# Fitting a minibinder to a Bacteroidota N-acetyltransferase domain

How can a small protein cover a surface where oily side chains lie right beside charged ones? This site, on an N-acetyltransferase domain-containing protein from Bacteroidota, mixes aromatic and aliphatic groups with many carboxylates, which are costly to pull out of water without a partner. The binder has 64 residues, arranged as two helices joined by a loop. All structures and binding effects described here are computed predictions, and none has been measured.

Target sequence: MPESNYERMMRLVEEVFAVKNDPSQLDVDQEVLERLKKLHHASVSEYDAGNGPVAWLLVIPTTQDLMLKFLEKEITENELFDLTPADVEFDALYLCSAIVLEEYRQKGFIKQLALTAIDEIRKEHPLKSLFTWPFTREGDLASEAIARVVSLPLYKR

Starting binder sequence: MSERERKKRRLEEVEEEMRVTLLLAWLEAERSRKGSAARFERYRKRMYELLRIYRELMEELEEE

A model of the two together, with the target as the first chain:
């Protein structure tokens, strides 16, 4: 039986584990993931090609005040998430994490997931800016492309 | 409910758990704070258990 995208993604995830470890980043367990989805259903976006996910995007809707504190290094990524209130209008969006299988890269899947998520969030929340903390060139370029299409300022930590 | 329909429902349940487990494994792998691999290994182990069940169900459904 041919290999599923579930299996391909698991191997990619194993490679990520082998090379990446940063103690200042948000630690996401099941509770954090559920809370992210309660902030907005579009906080976690997936593209499934029919036999498993091939791309994910994680974003955190939040406030301008918390964004500025994060950009100025007054708070950590964990604090950004922990301090984000549950029942307010969000006006900033943190582009948090993305993964895409290699054969699906450079086909615009992350950009499309982001555009869809931003559109869904903007139905309820008056987003004024995007911000990110880029660790890779691909993520950096993708965030700039997204900001250009949605015509929102992009800030980087 | 037919046996085929029961297997398809079971497959949907397995796929949903795989999506959640795999997403958590990715986020643990990318965002781990310390050298401890215990939570990642738990997700990884569960994912491979689910993959075995997934493959068996897919093969059974293809034979029918």
């Amino acid at each position: 039986m041919p290999e599923s995208n579930y299996e391909r993604m698991m191997r990619l995830v194993e490679e990520v584990f082998a090379v990446k470890n940063d103690p200042s980043q948000l630690d996401v367990d099941q509770e954090v993931l559920e809370r992210l989805k309660k902030l907005h259903h579009a906080s976690v976006s997936e593209y499934d090609a029919g036999n498993g996910p091939v791309a994910w995007l994680l974003v955190i809707p939040t406030t301008q005040d918390l964004m500025l504190k994060f950009l100025e290094k007054e708070i950590t990524e964990n604090e950004l998430f922990d301090l984000t209130p549950a029942d307010v209008e969000f006006d900033a969006l943190y582009l948090c994490s993305a993964i895409v299988l290699e054969e699906y890269r450079q086909k615009g899947f992350i950009k499309q997931l982001a555009l869809t998520a931003i559109d869904e969030i903007r139905k309820e929340h008056p987003l004024k800016s995007l911000f990110t903390w880029p660790f890779t060139r691909e993520g950096d370029l993708a965030s700039e492309a997204i900001a250009r299409v949605v015509s929102l300022p992009l800030y980087k930590r | 409910m037919s046996e085929r329909e029961r297997k398809k429902r079971r497959l949907e349940e397995v796929e949903e758990e795989m999506r959640v487990t795999l997403l958590l494994a990715w986020l643990e792998a990318e965002r781990s704070r310390k050298g401890s691999a215990a939570r990642f290994e738990r997700y990884r182990k569960r994912m491979y258990e689910l993959l075995r069940i997934y493959r068996e169900l897919m093969e059974e459904l293809e034979e029918e």

Each trial mutates the parent sequence, meaning the best binder so far, and is compared with it.

## Trial 1: Ser36Pro and Met47Phe

What happens when the binder's Ser36, a loop residue with no lasting target contact, becomes proline, and Met47, resting on target Tyr6 and Met10 from helix 2, becomes phenylalanine?

The design ranks far better, and both mutations are kept. Phe47 meets the same two partners, while Pro36 still has none. The ring may fill this hydrophobic patch more fully and proline may stiffen the loop, but their contributions cannot be separated.

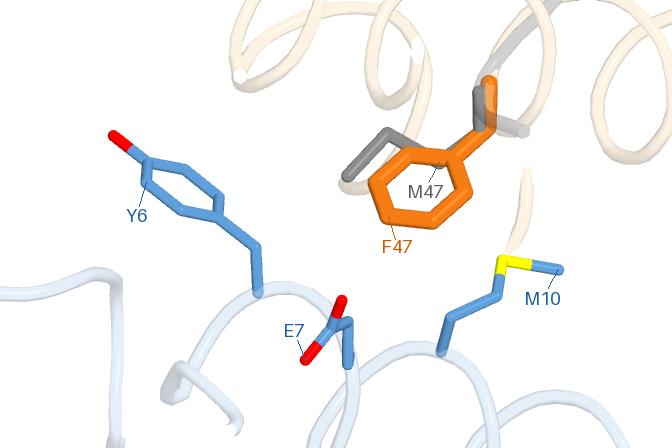
Met47Phe, with the old side chain in gray, the new one in orange, and target Tyr6, Glu7 and Met10 in blue. Here and below, any dashes link polar atoms that lie close in one sampled model; a bond that most other predictions lack is treated as absent in the text.

## Trial 2: Glu15Asp, Val20Glu, Arg33Gly and Tyr54Trp

Binder Glu15 packs against and hydrogen-bonds to target Tyr6, close to the like-charged Asp48. The binder's Val20 grazes target Gln30 and Leu33, its Arg33 backbone bonds to target Lys20, and its Tyr54 just reaches Tyr6. How do aspartate, glutamate, glycine and tryptophan fare in their respective places?

Together they rank better and enter the parent sequence. Trp54 spreads over target Met1, Ser4 and Tyr6, and Glu20 hydrogen-bonds to target Gln30, though near the acidic Glu34. Asp15 keeps the bond to Tyr6, while Gly33 makes only faint contact. The broader ring and reduced repulsion from Asp48 are plausible gains, though neither is tested alone.

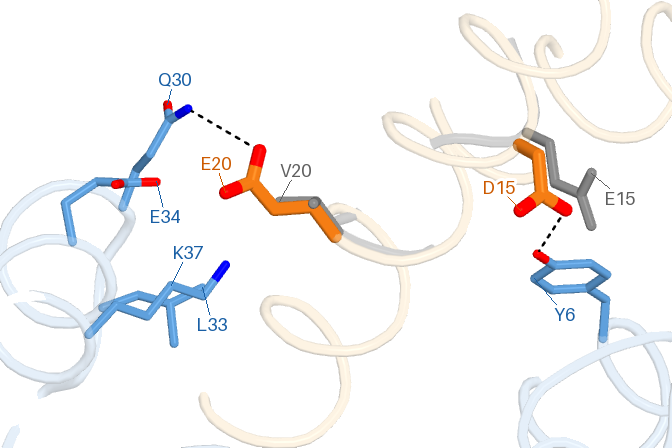
Val20Glu and Glu15Asp, with target Tyr6, Gln30, Leu33, Glu34 and Lys37.

## Trial 3: Leu23Arg

What does arginine do in place of binder Leu23, which lies against target Leu33 and Trp56?

It ranks far worse, so leucine stays. Arg23 keeps both partners, reaches target Val44 and forms a salt bridge with target Glu46, but also approaches the target's positive Lys37. That repulsion and the cost of placing a charge among hydrophobic groups probably outweigh the bridge.

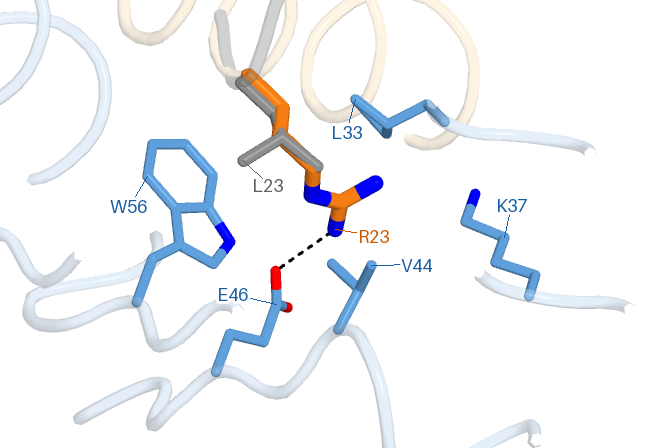
Leu23Arg among target Leu33, Lys37, Val44, Glu46 and Trp56.

## Trial 4: Arg31Val

Binder Arg31 forms a salt bridge with target Glu77, packs against Gln25 and Leu26, and hydrogen-bonds to the target's Ser97 and the backbone of Leu26 and Cys96. What follows from changing it to valine?

The mutant ranks worse and is set aside. Val31 only skims target Ser24, Leu58 and Ser97, and binder Glu30 loses its own bond to Ser97. This polar network seems to need the reach and hydrogen-bond donors of arginine.

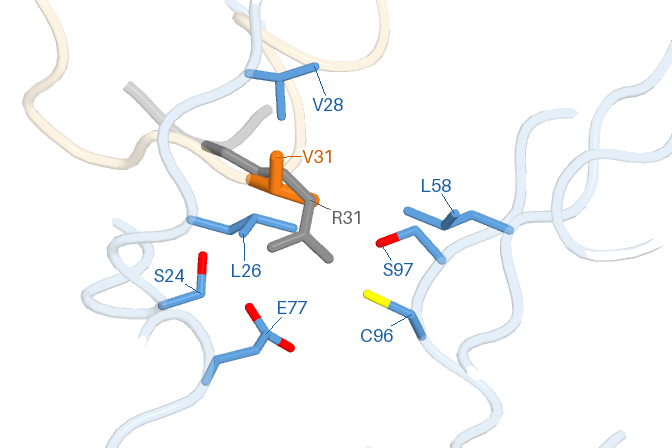
Arg31Val, with target residues including Leu26, Glu77, Cys96 and Ser97.

## Trial 5: Asp15Glu, Ala29Val, Arg44Met and Arg55Trp

Binder Asp15 bonds to target Tyr6, and Ala29 sits against target Val16 and Phe17. Binder Arg44 and Arg55 form salt bridges with target Glu14 and Glu7. What if these four become glutamate, valine, methionine and tryptophan?

This combination ranks far worse and is dropped. The binder can no longer be placed reliably on the target, so its contacts are unknown. Removing the arginine charges could be responsible, as could crowding at position 29.

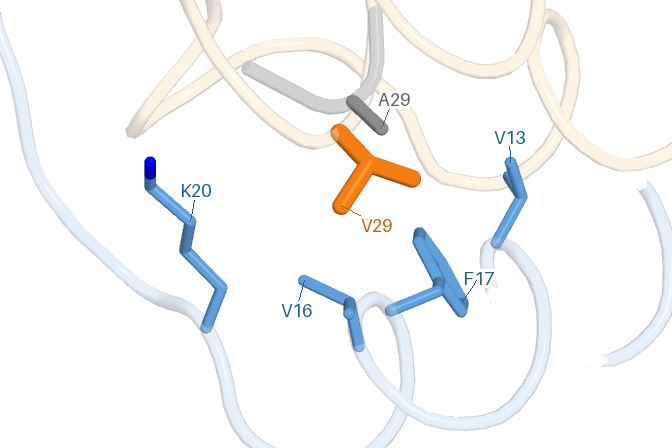
Ala29Val beside target Val13, Val16, Phe17 and Lys20.

## Trial 6: Gly33Arg and Tyr48Arg

Binder Gly33 brushes target Lys20 and Asp22, while Tyr48 leans on target Met10 and hydrogen-bonds to Glu14. How does arginine at both positions compare?

The pair ranks worse, leaving the parent sequence unchanged. Arg33 gains a backbone bond to target Lys20 and touches Pro23, but Arg48 hardly reaches Glu14. Losing the tyrosine's packing and hydrogen bond may cost more than the loop gains, although either mutation could contribute.

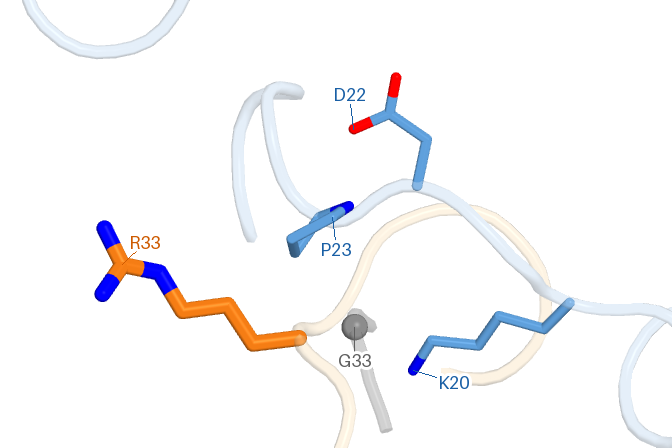
Gly33Arg near target Lys20, Asp22 and Pro23.

## Trial 7: Met18Ala

What comes of shortening binder Met18, which packs against target Tyr6, to alanine?

The result ranks far worse, and methionine is retained. Ala18 scarcely meets Tyr6, and binder Trp54 loses its hold on target Met1, Ser4 and Tyr6. Met18 therefore appears both to cover the tyrosine and to support the tryptophan on the other helix.

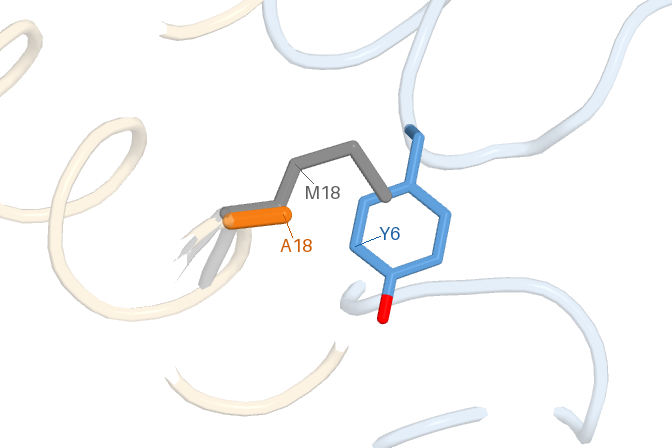
Met18Ala next to target Tyr6.

## Trial 8: Leu24Arg

Binder Leu24 covers target Asp29, Gln30 and Leu33. How does arginine fare on this partly polar patch?

It ranks worse and is not kept. Arg24 hydrogen-bonds to Gln30 but gives up Asp29 and Leu33, while binder Glu20 trades its bond to Gln30 for a salt bridge with target Lys37. The new polar contacts apparently do not repay the lost leucine packing.

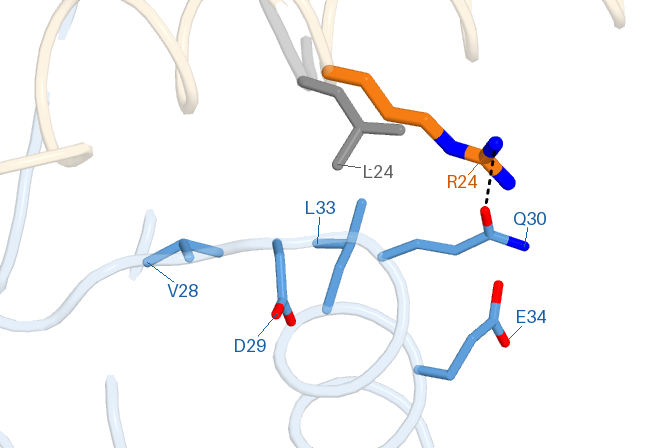
Leu24Arg, with target Val28, Asp29, Gln30, Leu33 and Glu34.

## Trial 9: Ala29Leu

What is the effect of leucine at binder position 29, where alanine meets target Val16 and Phe17?

The design ranks far worse, so alanine remains. No dependable arrangement of the complex emerges. The helix probably lies too close to the target here to admit much more than a methyl group, which would also fit the result of the combination containing Ala29Val.

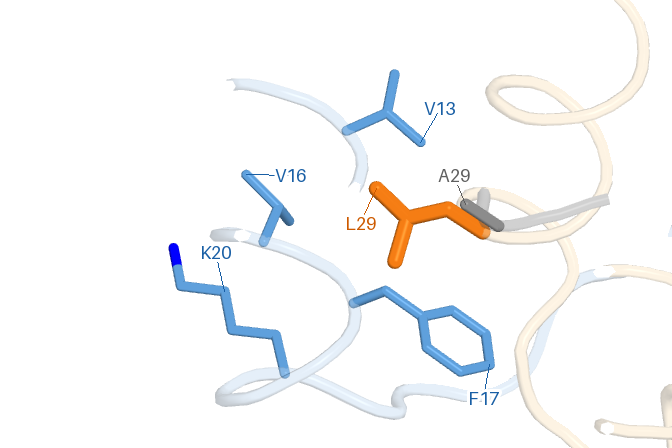
Ala29Leu beside target Val13, Val16, Phe17 and Lys20.

## Trial 10: Leu22Lys

Binder Leu22 is surrounded by target Tyr6, Met9, Met10 and Trp56. What happens when it becomes lysine?

Lysine ranks far worse and is discarded. The prediction gives no trustworthy placement of the binder. A likely cause is that the charged amine would have to shed its water in a hydrophobic pocket that offers little in return.

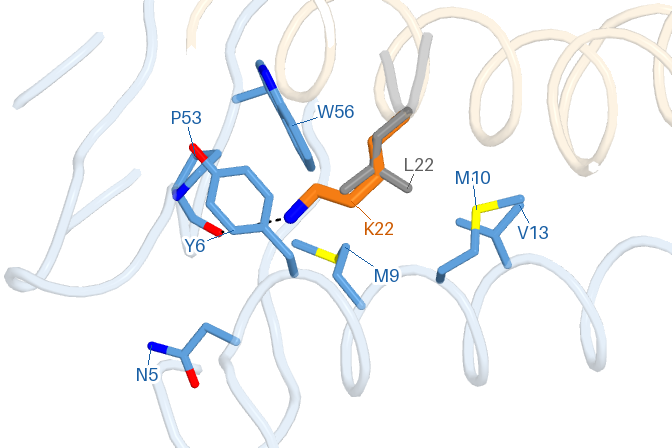
Leu22Lys, with target residues including Tyr6, Met9, Met10 and Trp56.

## Trial 11: Glu28Val

How does the design respond when binder Glu28, which lies near target Asp27, becomes valine?

It ranks better, and the mutation joins the parent sequence. The new valine lightly touches the target's own Val28. Elsewhere, binder Leu23 gains target Val44 and binder Leu27 loses target Leu58. With so little new packing, relief of repulsion between two carboxylates is the likeliest explanation.

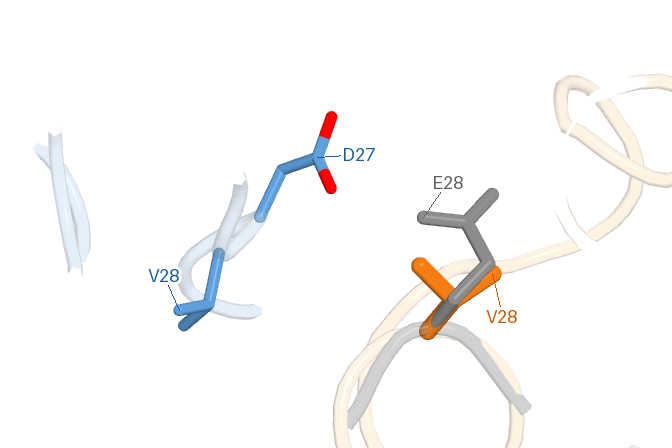
Glu28Val facing target Asp27 and Val28.

## Trial 12: Glu20Pro, Phe40Ile, Phe47Tyr and Glu62Leu

Binder Glu20 grazes target Gln30 and Leu33, and Phe40 spans target Met10, Val13, Glu14 and Phe17. Binder Phe47 rests on target Tyr6 and Met10, while Glu62 has no stable partner. What do proline, isoleucine, tyrosine and leucine do in these respective places?

The set ranks far worse, and none of it is carried forward. Ile40 retains only Phe17, and Pro20 makes no lasting contact. Tyr47 adds a bond to the backbone of target Tyr6, and Leu62 reaches target Met1. Lost aromatic coverage at position 40 and a proline within helix 1 are both reasonable suspects.

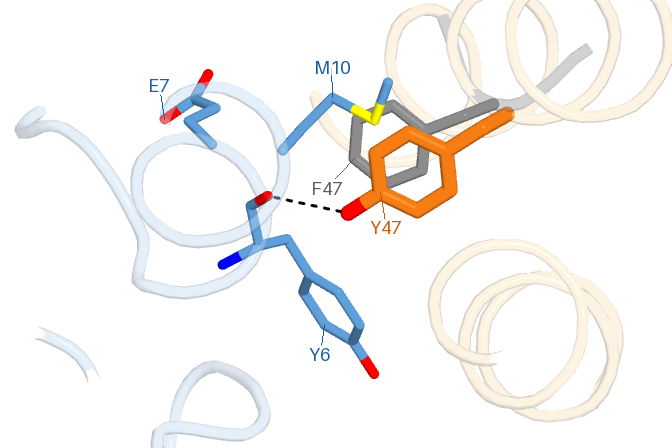
Phe47Tyr, with target Tyr6, Glu7 and Met10.

## Trial 13: Asp15Glu

What if binder Asp15, hydrogen-bonded to target Tyr6, returns to the original glutamate?

The reversal ranks better and is adopted. Glu15 only brushes Tyr6, so local contacts do not explain the gain. Farther away, binder Arg31 bonds to target Gln25, and binder Lys34 settles on target Phe17 and Ala18. The result suggests that trial 2 owed its improvement to its other mutations.

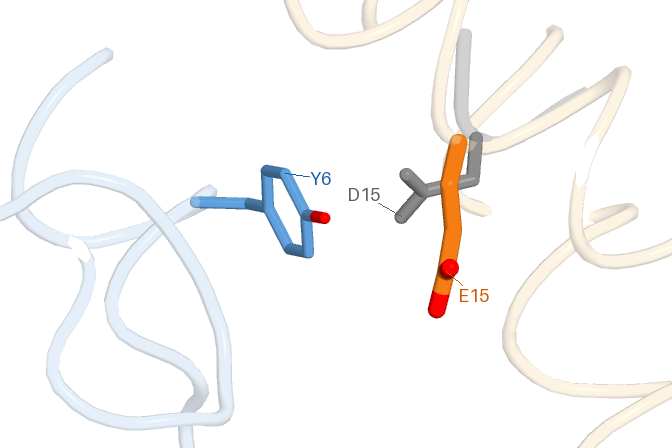
Asp15Glu next to target Tyr6.

## Trial 14: Arg39Lys and Leu51Asn

Binder Arg39 forms a salt bridge with target Asp27, bonds to the backbone of target Val28 and touches Asp29. Binder Leu51 lies against target Glu7. How do lysine at 39 and asparagine at 51 compare?

They rank about the same, and the parent sequence stands. Lys39 preserves the bridge and the backbone bond, while Asn51 keeps contact with Glu7 and adds a hydrogen bond to it. The survival of the main interactions may account for the level result.

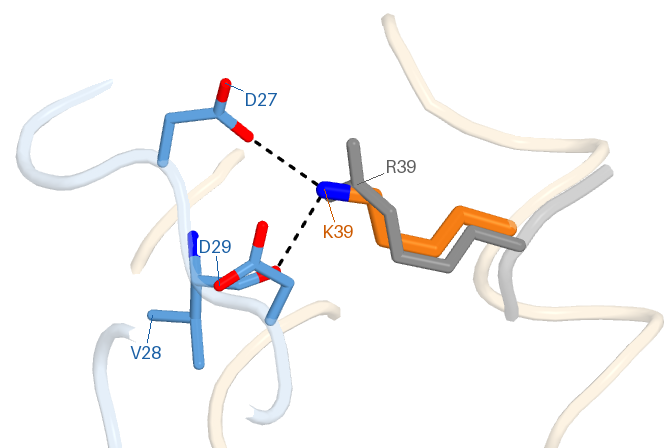
Arg39Lys near target Asp27, Val28 and Asp29.

## Trial 15: Leu51Asn

What happens when binder Leu51, packed against target Glu7, becomes asparagine with no accompanying mutation?

Alone, it ranks far worse and is rejected. Asn51 again touches and bonds to Glu7, but binder Arg31 loses contacts with target Gln25, Leu26 and Cys96. The local contacts match those of trial 14 and do not explain the difference. Lys39 may compensate somehow, or the prediction may be sensitive to small shifts in placement.

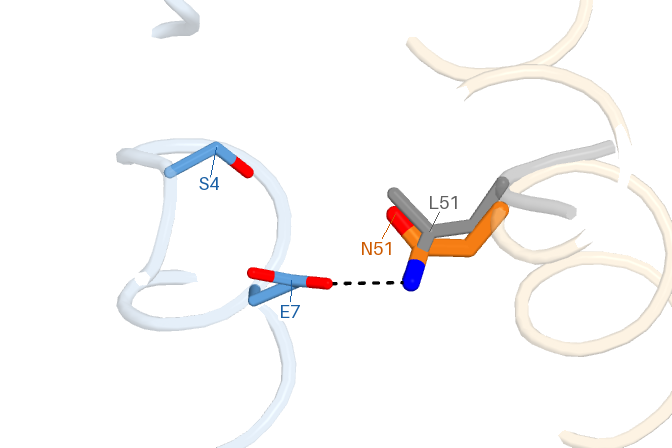
Leu51Asn beside target Ser4 and Glu7.

## Trial 16: Glu56Arg

Binder Glu56 has no persistent contact with the target. What does reversing its charge with arginine do?

The ranking is essentially unchanged, and glutamate stays. Arg56 finds no partner either, which suggests that extra positive charge away from the interface offers little, even against an acidic target.

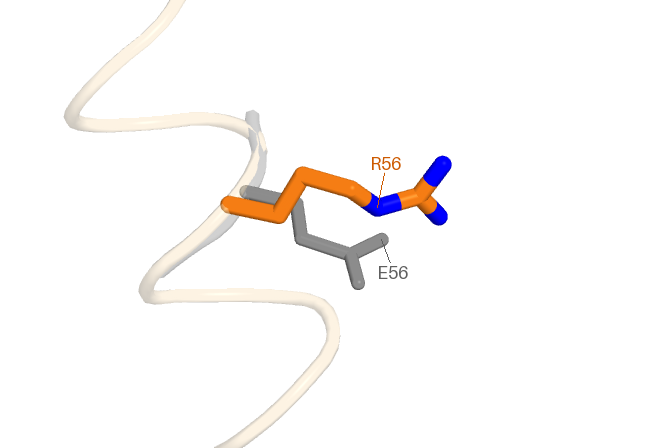
Glu56Arg, with no target residue close enough to be drawn.

## Trial 17: Arg42Ala and Leu51Asn

How does the design fare when binder Arg42, which has no steady target partner, becomes alanine, and Leu51, lying on target Glu7, becomes asparagine?

It ranks far worse, and neither mutation is kept. Asn51 bonds to Glu7 as before, and Ala42 makes no lasting contact. Binder Glu30 and Arg31 lose hydrogen bonds to target Lys20 and Gln25, respectively. Since Leu51Asn alone gives a similar outcome, there is no need to blame Arg42Ala.

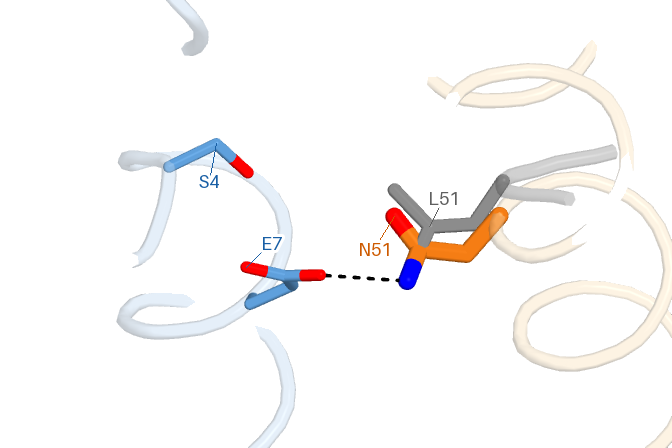
Leu51Asn, with target Ser4 and Glu7.

## Trial 18: Leu27Phe

What does phenylalanine do in place of binder Leu27, which packs against target Val28?

The mutant ranks far worse, so leucine is retained. Phe27 lies on target Leu58 instead, while binder Arg19, Leu22 and Val28 lose packing against target Glu46, Tyr6 and Val28, respectively. The bulkier ring may nudge helix 1 out of position.

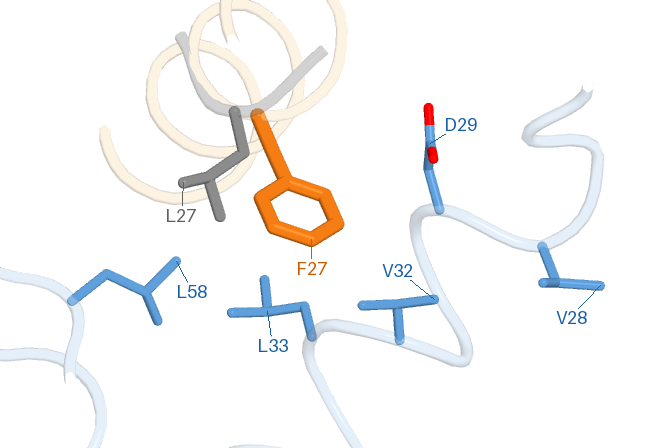
Leu27Phe among target Val28, Asp29, Val32, Leu33 and Leu58.

## Which design ranks best overall?

The design from trial 13 leads, ranking far better than the start, and its interface is predicted with confidence. It carries Val20Glu, Glu28Val, Arg33Gly, Ser36Pro, Met47Phe and Tyr54Trp, with position 15 back at glutamate.

Final binder sequence: MSERERKKRRLEEVEEEMRETLLLAWLVAERSGKGPAARFERYRKRFYELLRIWRELMEELEEE

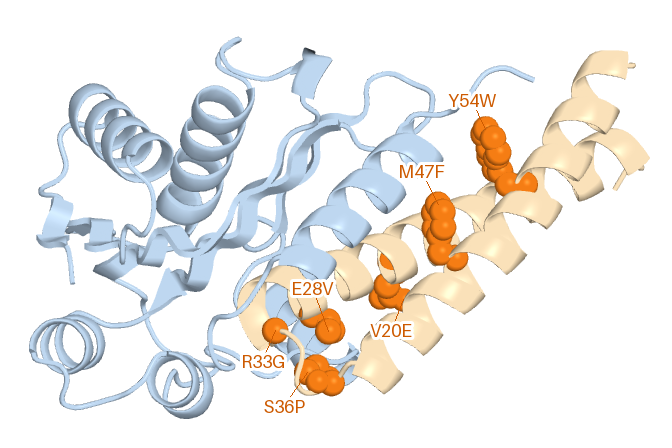
The whole final complex, with the target in pale blue, the binder in pale orange and the side chains that differ from the start as orange spheres.

## What does this target want from a binder?

The predictions favor a closely fitted hydrophobic face on helix 1. Binder Met18 and Leu22 cover target Tyr6, Leu23 and Leu24 cover target Leu33, and Trp26, never varied here, lies against target Val13, Trp56 and Ile99. Size matters too: leucine is preferred to phenylalanine at 27, and alanine to leucine at 29. On helix 2, the favored design has aromatic residues at 40, 47, 48 and 54 along the target's N-terminal region, though these are tested only in combinations. Leucine is the safer choice at 51.

Charges are favored where they have specific partners. Binder Arg31 reaches target Glu77 and nearby backbone groups, while binder Arg19, Arg39, Arg44 and Arg55 pair with target Glu46, Asp27, Glu14 and Glu7, respectively. At binder position 28, beside target Asp27, neutral valine is preferred to glutamate.

The predictions argue against positive charges at binder positions 22, 23 and 24, extra bulk at 27 and 29, and short side chains at 18 and 31. A new salt bridge or hydrogen bond is not expected to strengthen binding if it comes at the expense of the hydrophobic fit.